# Editing a nanobody against a SnoaL-like domain protein

The target is a SnoaL-like domain protein from Comamonadaceae. The site combines two strands joined by a short loop, a neighbouring helix and a few residues from elsewhere in the chain.

Target sequence: MSDSPHSGLSDAQAAAVQAACASVVARYCHCADAREHAAFAELFAPDGVWTRPGMAMRGRDEIRRFMDARPTDHVTRHVCGSIHVEVIDQGHARGLSYTTVYRDPAYGGTGPAKLVQPQMVVDYRDEFVRIDGRWHIGARHTTVVFSDQA

Starting nanobody: EVQLVESGGGLVQAGDSLRLSCTASGRTSDIPVTAWFRQAPGKEREFVSVINRFVGYTDYADSVRGRFSISADSAKNTVYLQMNSLKPEDTAVYYCAVAKVLRPSEAGRPGAYDHWGQGTQVTVSS

Here is the predicted structure of the unmutated complex.
Amino acid sequence: MSDSPHSGLSDAQAAAVQAACASVVARYCHCADAREHAAFAELFAPDGVWTRPGMAMRGRDEIRRFMDARPTDHVTRHVCGSIHVEVIDQGHARGLSYTTVYRDPAYGGTGPAKLVQPQMVVDYRDEFVRIDGRWHIGARHTTVVFSDQA
Amino acid sequence: EVQLVESGGGLVQAGDSLRLSCTASGRTSDIPVTAWFRQAPGKEREFVSVINRFVGYTDYADSVRGRFSISADSAKNTVYLQMNSLKPEDTAVYYCAVAKVLRPSEAGRPGAYDHWGQGTQVTVSS
């Protein structure tokens, strides 16, 4: 019996890691939509890397600066799903997930925002690391698969 | 191979507006970052503004924030710099530059950009 996909972890421990990493993926979406940009940056490791088409950010300060530049009069929902987490060991995991982004760029401040076609659907390829008992994004690589601006 | 042509410069009075254009030709489909720099006589090139058209990111130097606006028309391979409320201190040669990847902390470094235009003169008289 040499086929242990979790190297030194029980099935219960591996499931706990998968749940914690999936929670980080979901909190990313919440923090972005709520404009909680300090908390958003803390989801990344202190030296965490985030790449997007034409954009590369290293460290929490660059990530925070990118998020702070987002328009304040937009309403967004990042709806994440299809979250797959591969546990490597007690301190490392990989993720693959899809996120659909809805955006109203002209929200007037009353009632529900306008529902239009999604702005984009992206793939996230993640490397998760455990630091001081908490899981963080060590690297996030973003690919735009569908875009309303293709 | 990539060529950039700036246009729209000229002589104007303080308080006037101008719109600069940076039109790209050649292989540009994977080059989403365009920045504007300016250089006054006897000074170093200084960052003005940047746009990443793939992700809609923009940034501005503090000296122009609120007065200048950067935008893109991808169908025309053109990036615009709308300059409002011009001051004599805005007098400079304005250059556009492009890159494949932007790091926000490096937007103000001329060395972060792969290709440069020849520049267009903006002169603002008092």

Numbering runs sequentially along each chain and follows no antibody scheme. All structures and outcomes here are computational predictions, untested by experiment.

At the start, the binder's CDR2 lies against target R52 to M55 and reaches helix residues F66 and A69. CDR3 follows target G54 to M57, making backbone hydrogen bonds through L102, while its R103 and S105 engage target E62. Each round edits the best design so far, called the reference.

## Round 1: Y57F + V101F

Following Y57F + V101F, the complex is predicted to be less stable. In the reference, binder Y57 rests on target M55, F66 and A69, and binder V101 on target G54, M55 and A56. The variant has no reliable pose, so the lost hydroxyl, the added bulk or both could be responsible.

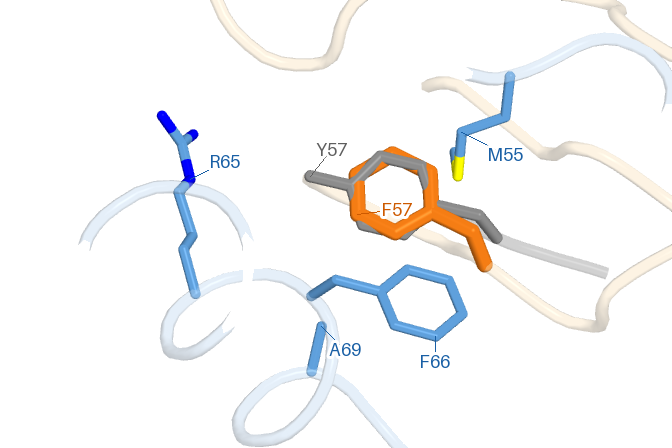
Y57F beside target M55, R65, F66 and A69, with the old side chain gray, the new one orange and target residues blue. Only one of the repeated predictions is pictured each time, with dashes for its possible hydrogen bonds; the text goes by what most predictions agree on, which may be fewer bonds.

## Round 2: F54Y + T58G

Scoring F54Y + T58G suggests poorer binding. Binder F54 sits against target P53, while binder T58 only grazes target A69. A hydroxyl makes the ring more polar and glycine may loosen CDR2, but the variant's placement is too uncertain to support either explanation.

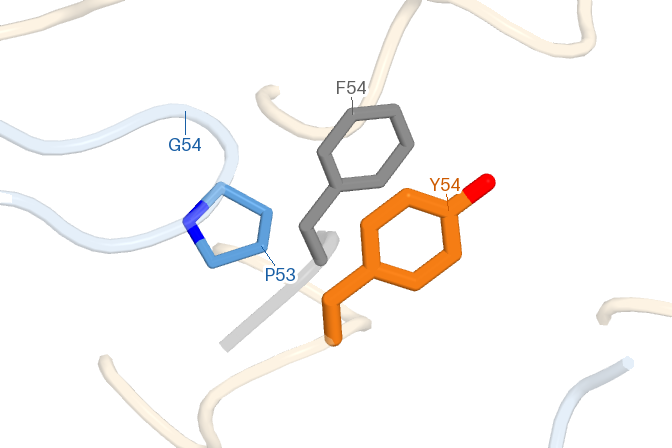
F54Y near target P53 and G54.

## Round 3: N52K

In silico, N52K should lower affinity sharply. Binder N52 hydrogen-bonds to the backbone of target P53 and G54 and touches target M55. No dependable pose emerges for the variant, but a long, charged lysine is plausibly hard to fit so close to the target's backbone.

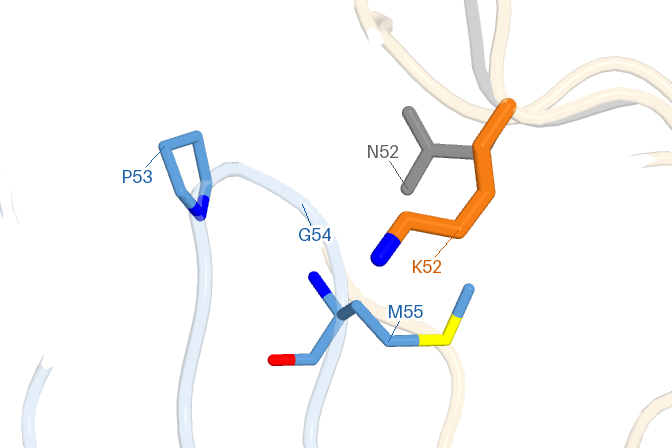
N52K, laid onto the earlier design's pose, with target P53, G54 and M55.

## Round 4: V55F + R103I

Predicted binding by the V55F + R103I variant trails the reference by a wide margin. Binder V55 leans on target R52, and binder R103 touches target A56 and forms a salt bridge with target E62. Isoleucine cannot make that bridge, though with two edits and an unresolved pose, the blame stays unassigned.

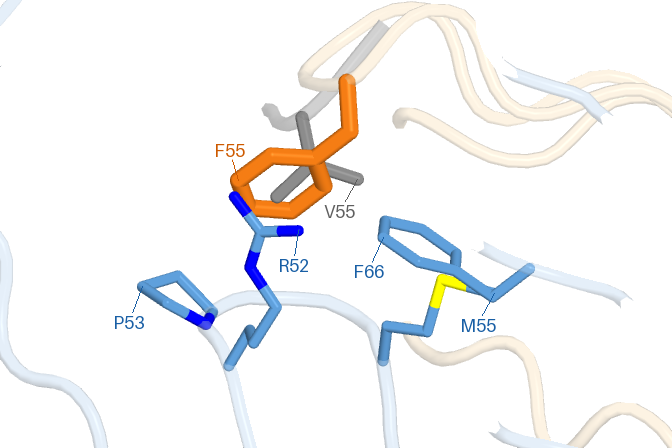
V55F among target R52, P53, M55 and F66.

## Round 5: Y57S + S105K

Following Y57S + S105K, the binder is expected to hold the target much less tightly. Serine removes the ring that covers target M55, F66 and A69, and lysine replaces a short hydrogen-bond partner of target E62. The variant cannot be placed reliably, so whether lysine reaches that glutamate is unknown.

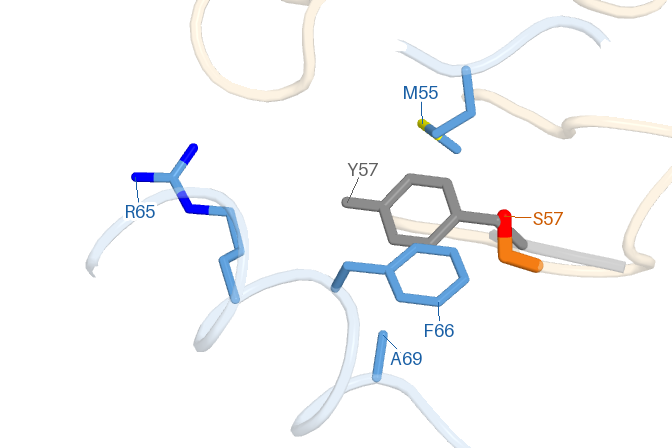
Y57S, laid onto the earlier design's pose, with target M55, R65, F66 and A69.

## Round 6: P32L + V55E

With P32L + V55E, the modelled complex is more stable, and the variant becomes the reference. In CDR1, P32 hardly reaches target G54, whereas L32 nestles against both P53 and G54. Binder E55 keeps valine's contact with target R52 and adds a salt bridge to it. Binder F54 also picks up target V144. Fuller nonpolar contact and charge pairing may both help, but their shares cannot be separated.

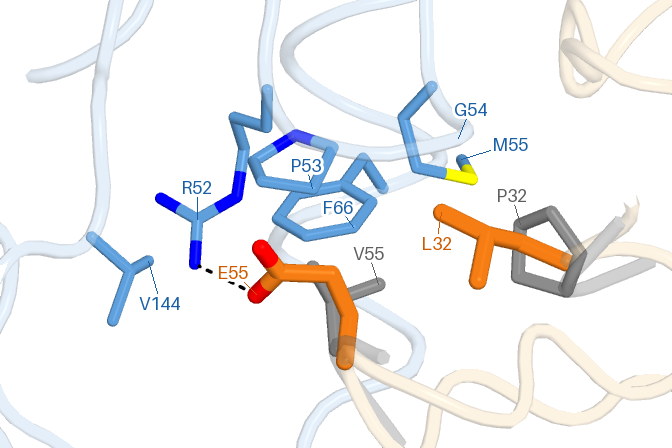
P32L and V55E with target R52, P53, G54, M55, F66 and V144.

## Round 7: R103D

Scoring R103D suggests much poorer binding. Binder R103 lies against target A56 and E62, pairing with the latter's charge. Aspartate instead puts a negative charge next to E62. Trading attraction for repulsion is the likely cause, and here the edit stands alone.

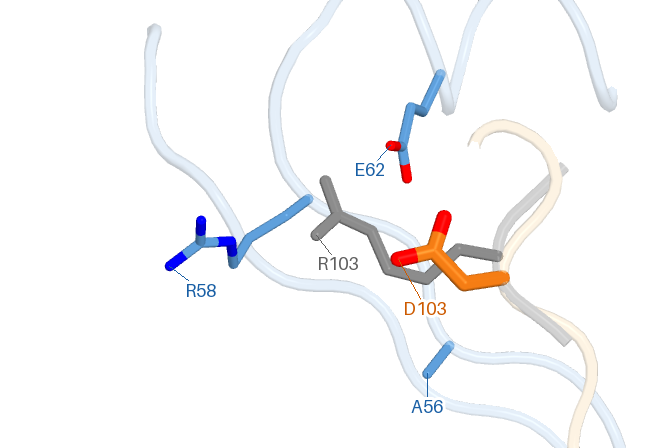
R103D near target A56, R58 and E62.

## Round 8: F54L

In silico, F54L should lower affinity. Binder L54 touches target P53 and V144 just as phenylalanine does, and binder V33 gains contact with target G54. The contacts therefore do not explain the loss, though a flat ring may cover the proline better than a branched chain.

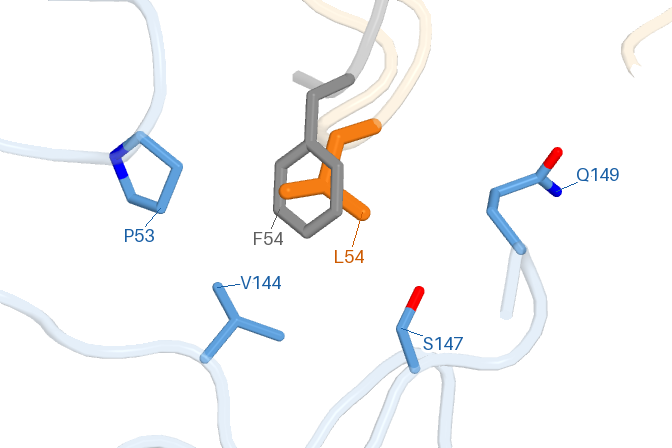
F54L with target P53, V144, S147 and Q149.

## Round 9: Y57M + K100Y

Computed binding by the Y57M + K100Y variant falls short of the reference. Binder M57 keeps target M55 and F66 but loses A69, while binder position 100 merely brushes target G54 either way. Binder V33 gains that glycine, but N52 loses its hydrogen bond to it, and both N52 and L102 come away from target M55. The centre of the interface seems to loosen, perhaps for want of the tyrosine at 57, although neither edit is isolated.

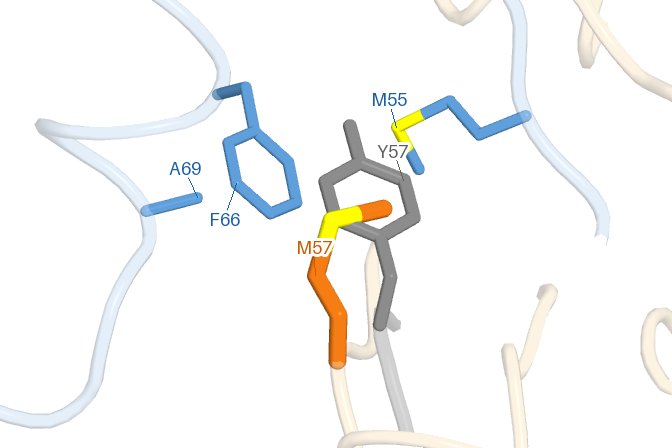
Y57M against target M55, F66 and A69.

## Round 10: F54W + P104R

Following F54W + P104R, the binder is predicted to bind far less tightly. Binder F54 contacts target P53 and V144, and binder P104 contacts target M55, M57 and R65. Tryptophan may be too large, or arginine unwelcome beside two methionines and another arginine. Without a trustworthy pose, both remain guesses.

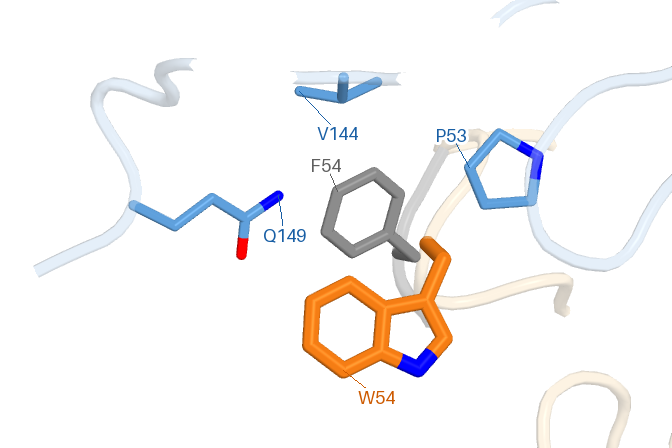
F54W, laid onto the earlier design's pose, with target P53, V144 and Q149.

## Round 11: Y57K + P104L

After Y57K + P104L, the predicted complex is much less stable. Binder Y57 and P104 flank target M55, so both edits alter one largely nonpolar patch. Lysine brings a charge to it, and leucine changes the shape offered by CDR3. The variant's position is uncertain, leaving each edit's effect unclear.

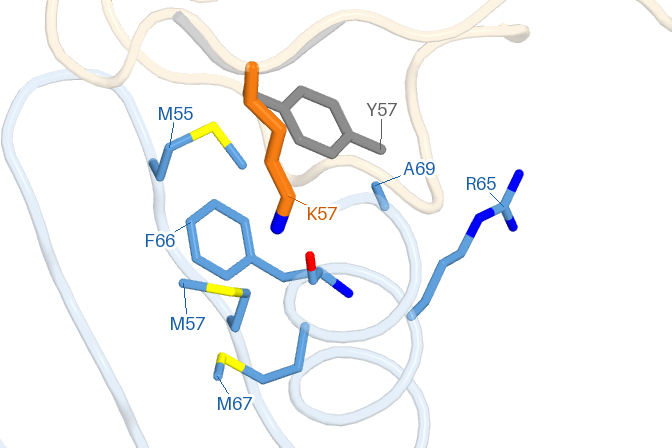
Y57K, laid onto the earlier design's pose, with target M55, M57, R65, F66, M67 and A69.

## Round 12: K100R

Scoring K100R suggests essentially unchanged binding, and the reference keeps K100. Both side chains are long and positive, and both only skim target G54, so the swap probably changes little that the target encounters.

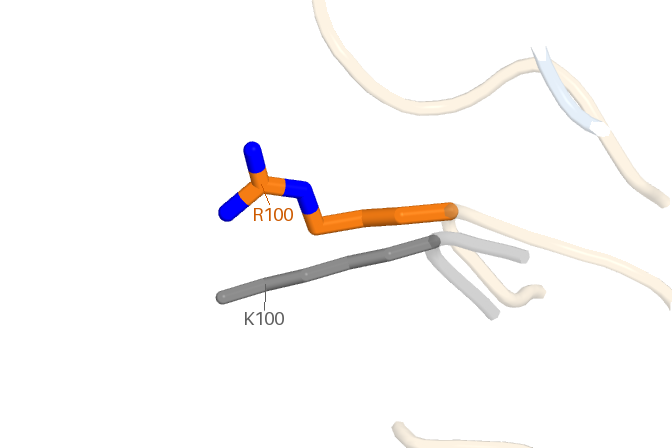
K100R, with no target residue close enough to be drawn.

## Round 13: E55V + P104Y

In silico, E55V + P104Y should lower affinity greatly. Valine gives up the salt bridge to target R52, while tyrosine puts a hydroxyl-bearing ring where proline meets target M55, M57 and R65. No convincing pose is found. The starting design accommodates V55, which casts some suspicion on the tyrosine without establishing its role.

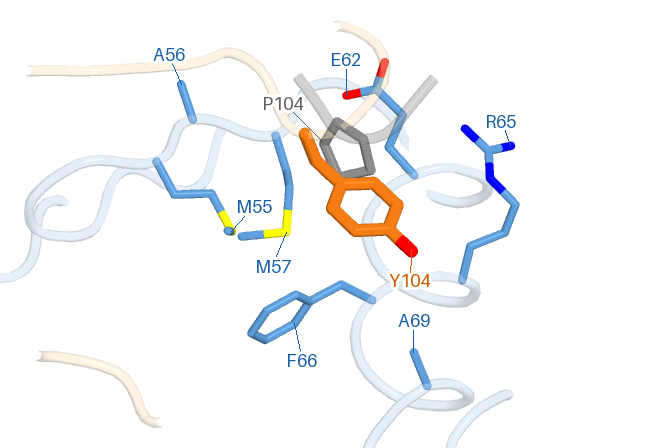
P104Y among target M55, A56, M57, E62, R65, F66 and A69.

## Round 14: N52S + V101M

Predicted binding by the N52S + V101M variant surpasses the reference, which it replaces. Binder S52 still touches target M55 but lacks asparagine's hydrogen bonds, and binder M101 meets the same target G54, M55 and A56 as valine. Binder V33 gains target G54 and F54 gains target S147, while E55 and S105 fit less closely against target R52 and E62, respectively.

These mixed changes offer no clear explanation. They do suggest that the asparagine's bonds are dispensable, and that lysine's trouble in round 3 lies in its size or charge.

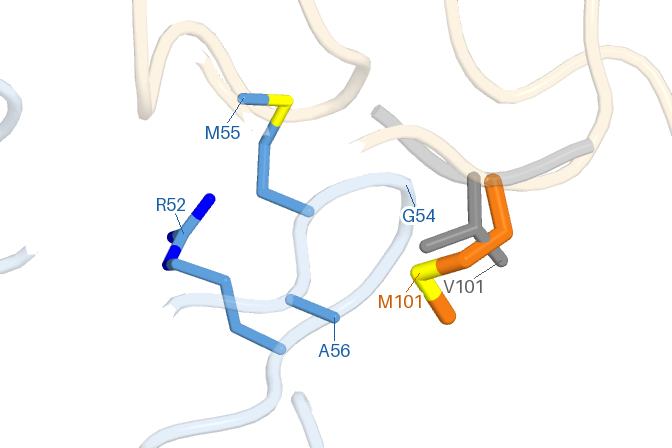
V101M with target R52, G54, M55 and A56.

## Round 15: K100Q + R103D

Following K100Q + R103D, the binder is expected to bind much more weakly. Binder Q100 remains marginal to target G54. Binder R103, now lying against target R58 and E62, gives way to an aspartate that again faces E62 with the same charge. Binder S105 loses its hydrogen bond to E62, although E55 regains close contact with target R52. Round 7 suggests that R103D alone could account for the drop.

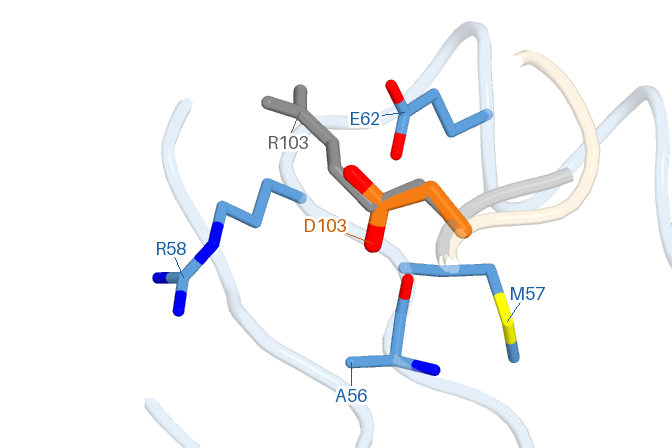
R103D with target A56, M57, R58 and E62.

## Round 16: P104F

With P104F, the complex is predicted to be more stable, and the edit is kept. In this reference, binder P104 touches only target M55 and M57. Phenylalanine retains both, extends to target E62, R65 and F66, and adds a backbone hydrogen bond with target A56. Binder E55 settles back onto target R52, while S52 leaves target M55 and M101 leaves target A56.

The ring probably fills space between strand and helix, and removing proline frees a backbone NH. Arginine, leucine and tyrosine also supply that NH, yet appear in poorer variants, so side-chain fit or their accompanying edits likely matter too.

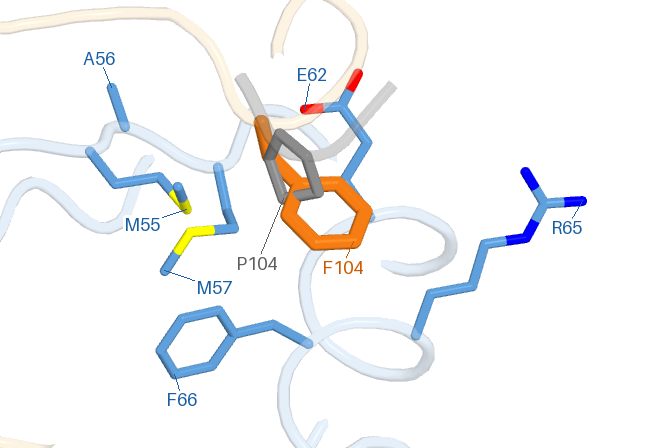
P104F among target M55, A56, M57, E62, R65 and F66.

## The final design

The best design carries P32L + N52S + V55E + V101M + P104F. It is predicted to bind far better than the start, with a confidently modelled interface.

Final nanobody: EVQLVESGGGLVQAGDSLRLSCTASGRTSDILVTAWFRQAPGKEREFVSVISRFEGYTDYADSVRGRFSISADSAKNTVYLQMNSLKPEDTAVYYCAVAKMLRFSEAGRPGAYDHWGQGTQVTVSS

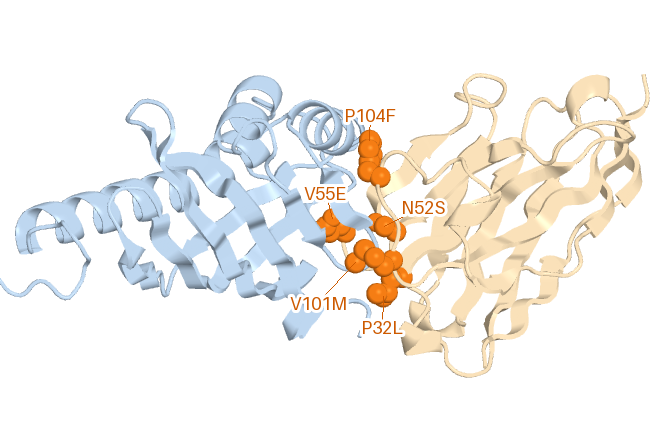
The whole final complex, with the target pale blue, the binder pale orange and side chains that differ from the start as orange spheres.

## What this target wants

The predictions favor nonpolar cover over target M55, M57 and F66, supplied by binder F104 and Y57, with binder L102 and F104 hydrogen-bonding to the target's backbone. Around target P53 and G54, they favor phenylalanine at binder 54 and, on evidence from paired edits, leucine at 32, a small residue at 52 and methionine at 101.

They also favor complementary polar partners: binder E55 for target R52, and binder R103 and S105 for target E62, even though R103 sits near the positive target R58. Binder position 100 contributes little contact and accepts lysine or arginine.

The clearest edits to avoid are aspartate at binder 103, lysine at 52 and leucine at 54. Every variant replacing binder Y57 also fares worse, though always with a second edit, so keeping that tyrosine is the cautious choice.